# Designing a minibinder against ribosomal RNA large subunit methyltransferase H

The target was ribosomal RNA large subunit methyltransferase H from Clostridia, an enzyme that modifies bacterial ribosomal RNA.

Target sequence, possibly one domain of the protein: MNITVIYVGGAKDGYISEGCAEFEKRIGAYARLSQIELKEFRVGDESSAASRRLAMENEAKRIIEVLPKKSRRIALCVEGKQMSSPAFAERIERMKDEGCSHIVFIIGGPFGLDESVKALCDMRLSLSEMTFNHRIARLLLLEQIYRALNISSGGNYHK

Starting sequence of the 92-residue helical binder: RLEEIIEEIEEKAEKVEKDGKKYSKEMISLLKELKDIIEEELPDHPNYRVFLYYALLLIDEAKKVFKNNDEDDIKEFVSEANNFLKMLKSVQ

The predicted pose of the binder on its target:
């Protein structure tokens, strides 16, 4: 099973970066994990709706350029479906049973994902209705991926 | 306790915005205390991981922002901290 996480912007040092590295290591026991970091599109006036939309559109172009051609794609977004960790594990197993060898998770920048990216995804996933900062989204996702893979292997991480 | 630490951080955020260099050490200490309180009082909350990781993010950001002492970065940090505190108040 190949898993790719595409994300816009990242933390380089500190607790968030260390946490991501730990879950990447743990996921490696179950799957081949690849991560693709893309740069945020910077705007001068973040208070402007037009400027935020421009950033999202340009970040979307960068995401689409690197999307694996043969994959199941999951967009992280607030309006996505929330699910329990066992349900998420079951959903991943179902994709595998349907012949999927490559799952791609996509995390947007500070303003979220443009609709053009979401329209190319097979699923929209929400980790929490309270996920406001994109920089913790990757850590949250990596933990949930590990938890799902651990559940499917009969592990005890999920309680 | 959670309400008390939220009030303390709100007050410190106002001071940090005016003089970040003077209050940086105390703000970081308060954020670490907030993290500890989240771990003690909210471990069974459905959004526990969001709260925990957001507190850790704020600690990371505070260390960087106050080291650089950039006014725009401090304002963004204060805005982010206040957004998190507002989120935490909804738990009560």
């Amino acid at each position: 099973m190949n898993i790719t996480v595409i994300y816009v912007g990242g933390a380089k040092d500190g607790y968030i970066s260390e946490g991501c590295a730990e879950f990447e290591k743990r996921i490696g026991a179950y799957a081949r994990l690849s991560q693709i970091e893309l740069k945020e599109f910077r705007v001068g006036d973040e208070s402007s709706a037009a400027s935020r939309r421009l950033a999202m559109e340009n970040e979307a172009k960068r995401i689409i350029e690197v999307l694996p051609k043969k994959s199941r794609r999951i967009a992280l977004c607030v309006e996505g479906k929330q699910m329990s960790s066992p349900a998420f594990a079951e959903r991943i197993e179902r994709m595998k049973d349907e012949g999927c060898s490559h799952i791609v998770f996509i995390i947007g920048g500070p303003f979220g994902l443009d609709e053009s990216v979401k329209a190319l995804c097979d699923m929209r996933l929400s980790l929490s209705e309270m996920t406001f900062n994109h920089r913790i989204a990757r850590l949250l996702l990596l933990e949930q991926i590990y938890r799902a893979l651990n559940i499917s292997s009969g592990g005890n991480y999920h309680k | 306790r959670l309400e008390e630490i939220i009030e303390e951080i709100e007050e410190k955020a106002e001071k940090v915005e005016k003089d970040g260099k003077k209050y940086s050490k105390e703000m970081i200490s308060l954020l670490k205390e907030l993290k500890d309180i989240i771990e003690e009082e909210l471990p069974d909350h459905p959004n526990y991981r969001v709260f925990l990781y957001y507190a850790l993010l704020l600690i990371d950001e505070a260390k960087k922002v106050f080291k650089n002492n950039d006014e725009d970065d401090i304002k963004e940090f204060v805005s982010e901290a206040n957004n998190f505190l507002k989120m935490l108040k909804s738990v009560q």

The target's site combined hydrophobic helix residues (Tyr15, Ile16, Ile136, Leu139, Leu140), a loop carrying Met130, Phe132 and Asn133, and charged residues including Lys12, Arg135 and Glu143. The binder faced it mainly with helix 3, assisted by helix 4.

Every structure and binding effect described here was predicted by computation, not measured. Each round altered the reference, meaning the best design so far, and was compared with it.

## Helix 3 and the hydrophobic surface

Round 1 made the substitution V50L in helix 3, where valine rested against the target's Leu140. Predicted affinity rose, and the variant became the reference. Leucine kept that contact and also reached Met130 and Phe132. Its extra length probably filled hydrophobic space that valine left open, although the binder's Tyr53 lost touch with target Ile136, and its Tyr54 with Asn133.

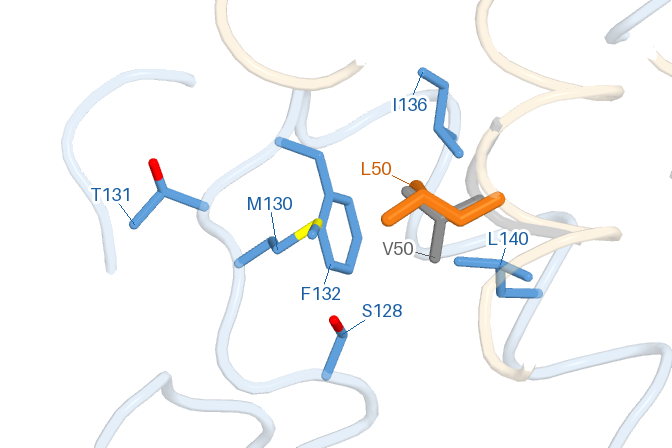
V50L beside target Met130, Phe132 and Leu140, with the old side chain gray, the new one orange and target residues blue. Dashes in these pictures mark polar contacts in a single prediction; the discussion ignores those that don't recur across predictions.

Round 2 combined M27Q, in helix 2 away from the interface, with L57F, whose leucine touched target Ile16, Asn133 and Ile136. Computed binding went up, and both were carried forward. Gln27 made no lasting target contact, while Phe57 kept leucine's partners and added Arg135. The broad ring was the likelier contributor, but neither substitution was tested alone.

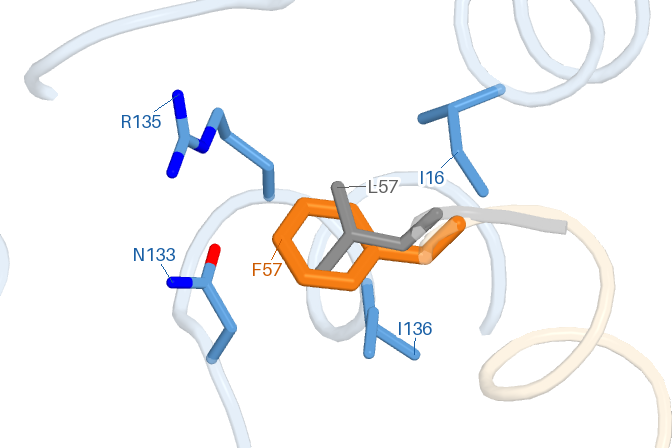
L57F among target Ile16, Asn133, Arg135 and Ile136.

Round 3 introduced L50N and Y53L. The binder's Leu50 lay against target Met130 and Phe132, and its Tyr53 against Leu139, Leu140 and Glu143, hydrogen bonding to the glutamate. The pair was predicted to be severely damaging and was discarded. No reliable binding arrangement emerged. A polar amide among hydrophobic groups, or the loss of tyrosine's ring and hydroxyl, could each have been responsible.

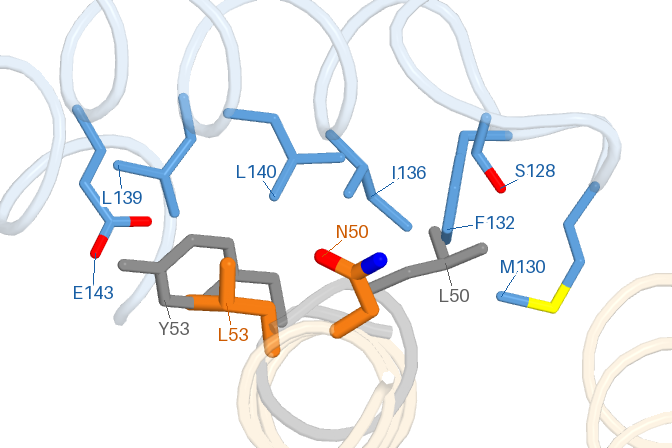
L50N and Y53L near target Met130, Phe132, Leu139, Leu140 and Glu143.

## The periphery

Round 4 tested K25L, at a helix 2 lysine with no persistent target contact. Predicted binding was essentially unchanged, so the reference stood. Leucine also stayed clear of the target, which presumably explained the indifference.

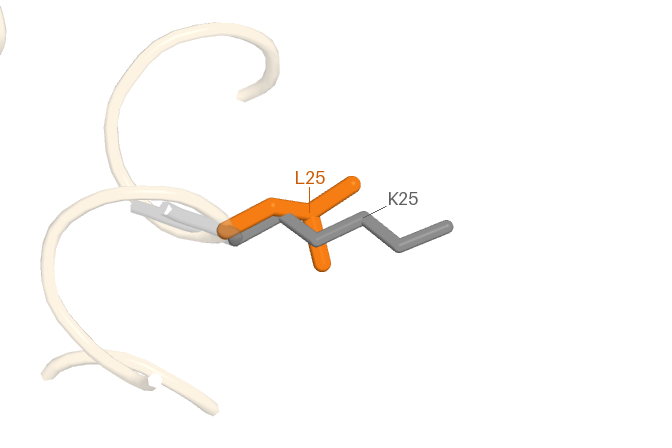
K25L, with no target residue close enough to be drawn.

Round 5 reversed a charge in helix 3 with K64E, where the lysine sat near the target's similarly positive Arg135. The substitution was predicted to be tolerated, without benefit, and was not kept. Glutamate touched target Lys12 but formed no salt bridge. Removing the like-charge pairing was apparently not enough to help.

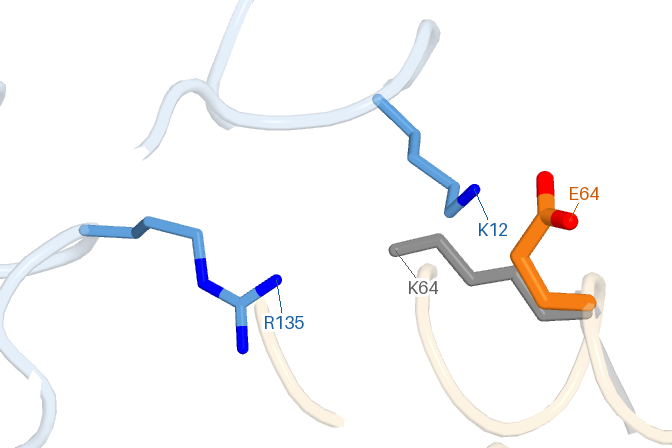
K64E with target Lys12 and Arg135.

## The face of helix 3, from Tyr15 to Glu143

Round 6 shrank the binder's side chains with F57L and I59V. Phe57 had contacted target Ile16, Asn133, Arg135 and Ile136, and Ile59 had leaned on Tyr15. Predicted affinity fell sharply, and the reference remained. The variant could not be placed on the target with confidence. Lost hydrophobic surface was a plausible cause, though its division between the positions was unknown.

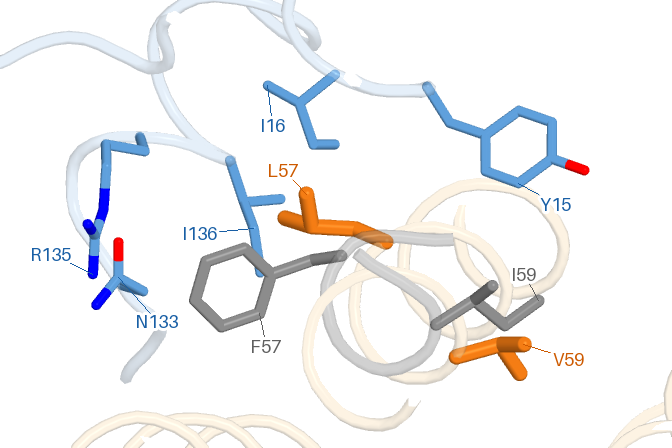
F57L and I59V, laid onto the reference pose, near target Tyr15, Ile16, Asn133, Arg135 and Ile136.

Round 7 made L56E, replacing a leucine that lay against target Tyr15. This was predicted to destabilize the complex greatly and was dropped. Glutamate still touched the ring, but the binder's Ile59 lost its Tyr15 contact and its Asp60 lost a hydrogen bond to the Ile16 backbone. A carboxylate is costly to strip of water, and here it probably unsettled its neighbors too.

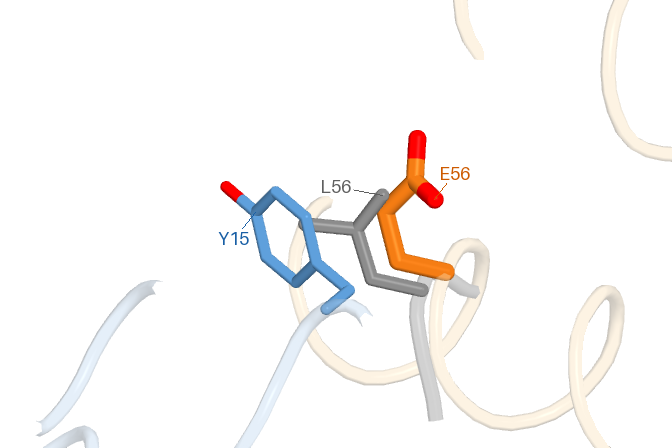
L56E beside target Tyr15.

Round 8 paired Y54D with D72E. The binder's Tyr54 covered target Phe132 and Ile136, whereas Asp72 in helix 4 had no steady partner at that stage. Computed binding went far down, and neither was retained. There was no trustworthy complex to inspect. Placing a short, charged group against hydrophobic residues seemed a likelier cause than lengthening an acid.

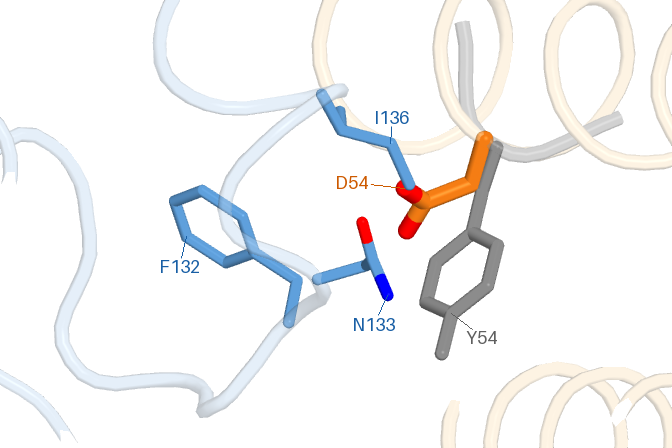
Y54D, laid onto the reference pose, near target Phe132, Asn133 and Ile136.

Round 9 tried F57Y and E76D. Phe57 sat among target Ile16, Asn133, Arg135 and Ile136, while Glu76 in helix 4 formed a salt bridge with Arg135. Predicted binding was reduced, leaving the reference in place. Tyrosine kept the ring's contacts and added a hydrogen bond to Asn133, but the shorter Asp76 no longer reached the target, and the binder's Asn47 slipped off Met130. The new bond may not have repaid those losses or the cost of burying a hydroxyl.

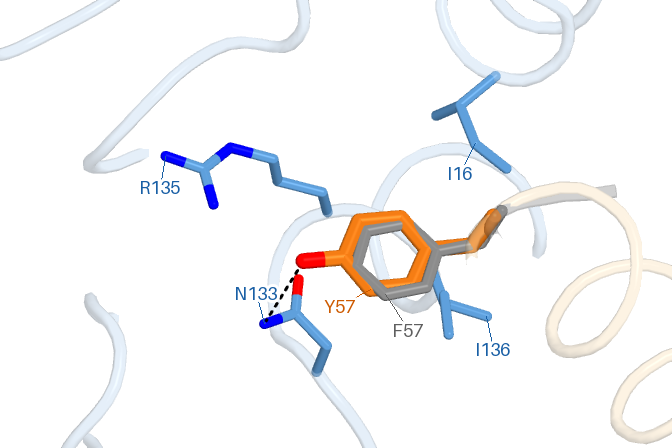
F57Y among target Ile16, Asn133, Arg135 and Ile136.

Round 10 brought R49V together with Y54A. Arg49 formed a salt bridge with target Glu143, despite the nearby positive Arg147, and Tyr54 rested on Phe132 and Ile136. Predicted affinity fell steeply, and both were set aside. The model found no convincing pose. A charge pair and an aromatic ring had been removed at once, so either might have accounted for the fall.

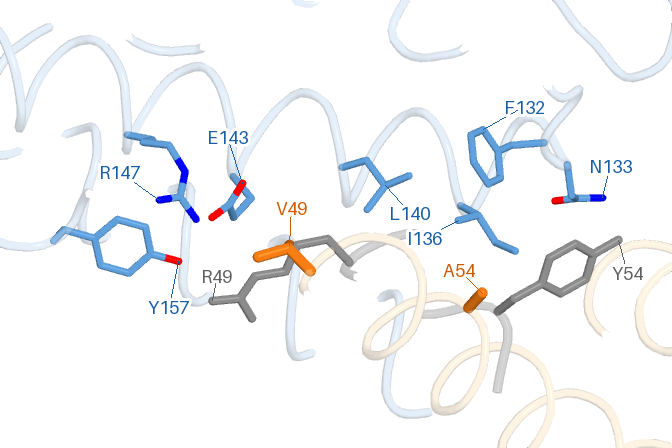
R49V and Y54A near target Phe132, Ile136, Glu143 and Arg147.

Round 11 combined F57L with E76D, again altering the ring beside target Ile16, Asn133, Arg135 and Ile136 and the acid paired with Arg135. The combination was predicted to be very damaging and was rejected. Both new residues missed Arg135, and the binder's Tyr53 stopped packing against Glu143. This variant differed from that of round 9 only at position 57, and its larger loss suggested that an aromatic ring suited the spot better than leucine.

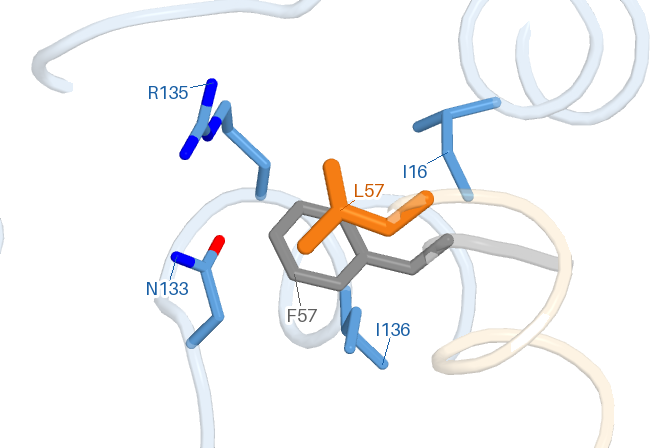
F57L among target Ile16, Asn133, Arg135 and Ile136.

## The edge at Lys12 and Tyr15

Round 12 changed neighboring helix 3 lysines with K63R and K64A. Lys63 only grazed target Tyr15, and Lys64 lay near Arg135. Predicted binding was improved, making this the reference. Arg63 packed against Tyr15 and hydrogen bonded to it, Ala64 touched target Lys12, and the binder's Glu61 and Asp73 gained salt bridges to that lysine. Arginine's flat guanidinium group suits aromatic rings, and alanine may have made room for Lys12, but their contributions were not separated.

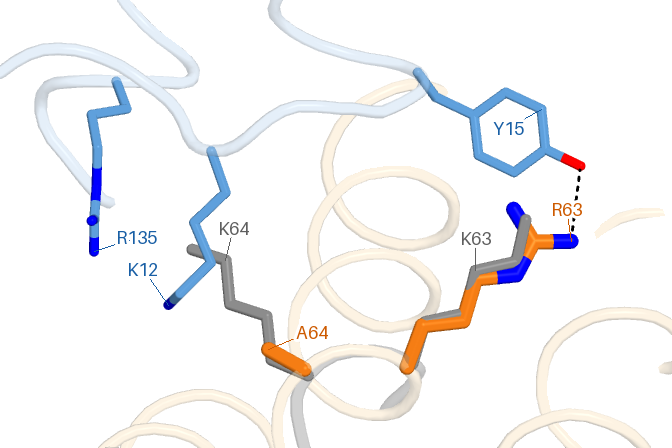
K63R and K64A with target Lys12, Tyr15 and Arg135.

## Helix 4 and the Met130 loop

Round 13 made M87Q in helix 4, where methionine lay against target Met130. Computed binding went down markedly, and the reference was kept. Glutamine preserved that contact and hydrogen bonded to the Thr131 backbone. However, binder Asn47 lost its hydrogen bond to target Ser128, Glu76 its salt bridge to Lys12, and Glu80 its packing on Asn133. The new bond may have come at the price of a shifted fit.

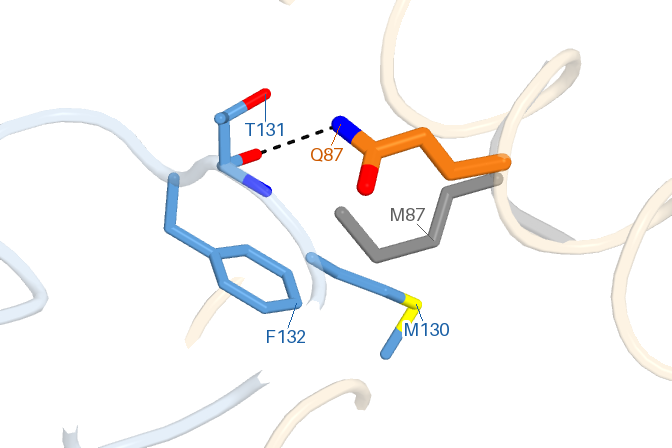
M87Q beside target Met130, Thr131 and Phe132.

Round 14 again replaced the methionine facing target Met130 with M87Q, adding D70E at a binder loop residue without steady target contact. The pair was predicted to destabilize the complex strongly and was not adopted. Glu70 found no partner, Gln87 behaved as before, and the same contacts elsewhere disappeared. A new contact between binder Ile5 and target Tyr15 evidently did not compensate.

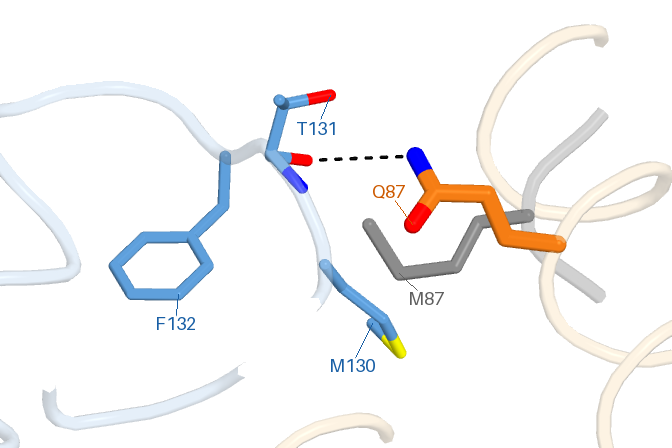
M87Q, from the variant with D70E, near target Met130, Thr131 and Phe132.

Round 15 joined M87Q, opposite target Met130, to K35H, at a helix 2 lysine that did not engage the target. Predicted binding was about the same, so the reference stayed. Gln87 touched Met130 and added a further hydrogen bond to Thr131, as did the binder's Asn83. The contacts lost in rounds 13 and 14 survived, though Arg49 stopped packing against target Glu143. Glutamine's effect thus seemed to depend on the surrounding fit. His35 remained off the interface, so the contacts did not explain how it offset the penalty.

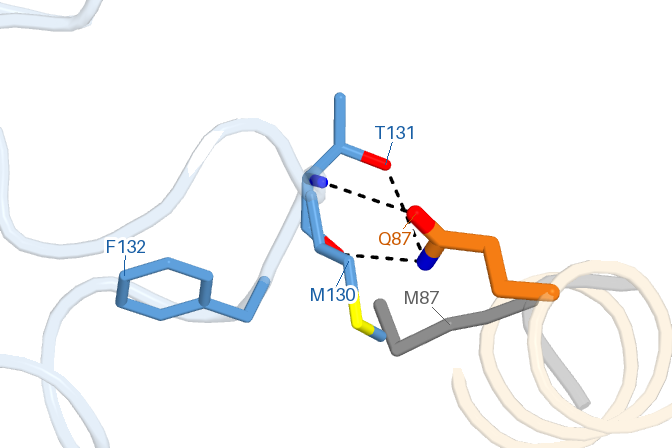
M87Q, from the variant with K35H, near target Met130, Thr131 and Phe132.

## What the target wanted

The best design came from round 12 and carried M27Q, V50L, L57F, K63R and K64A. It had a confidently modelled interface and far better predicted binding than the start.

Final sequence: RLEEIIEEIEEKAEKVEKDGKKYSKEQISLLKELKDIIEEELPDHPNYRLFLYYALFLIDEARAVFKNNDEDDIKEFVSEANNFLKMLKSVQ

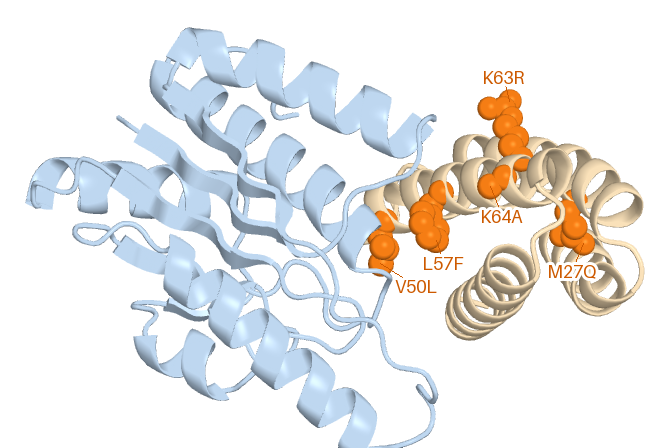
The final complex, with the target pale blue, the binder pale orange and side chains that differ from the start as orange spheres.

The predictions favored a bulky hydrophobic face on the binder's helix 3: Leu50 against target Met130, Phe132 and Leu140, Leu56 and Ile59 against Tyr15, and aromatic rings at 53, 54 and 57 across the surface around Ile136 and Leu140. Methionine was the safer choice at 87. Evidence for 53, 54, 57 and 59 came from paired substitutions and was less direct.

Around that core, the favored design placed Arg49 at target Glu143, Asp60 at the Tyr15 and Ile16 backbone, and Arg63 at Tyr15, beside a small residue at 64. Its Glu61, Asp73 and Glu76 met target Lys12, with Glu76 also reaching Arg135.

The predictions argued against putting charge into the hydrophobic face, shrinking its side chains or shortening Glu76. They also disfavored gaining a hydrogen bond at the expense of established contacts.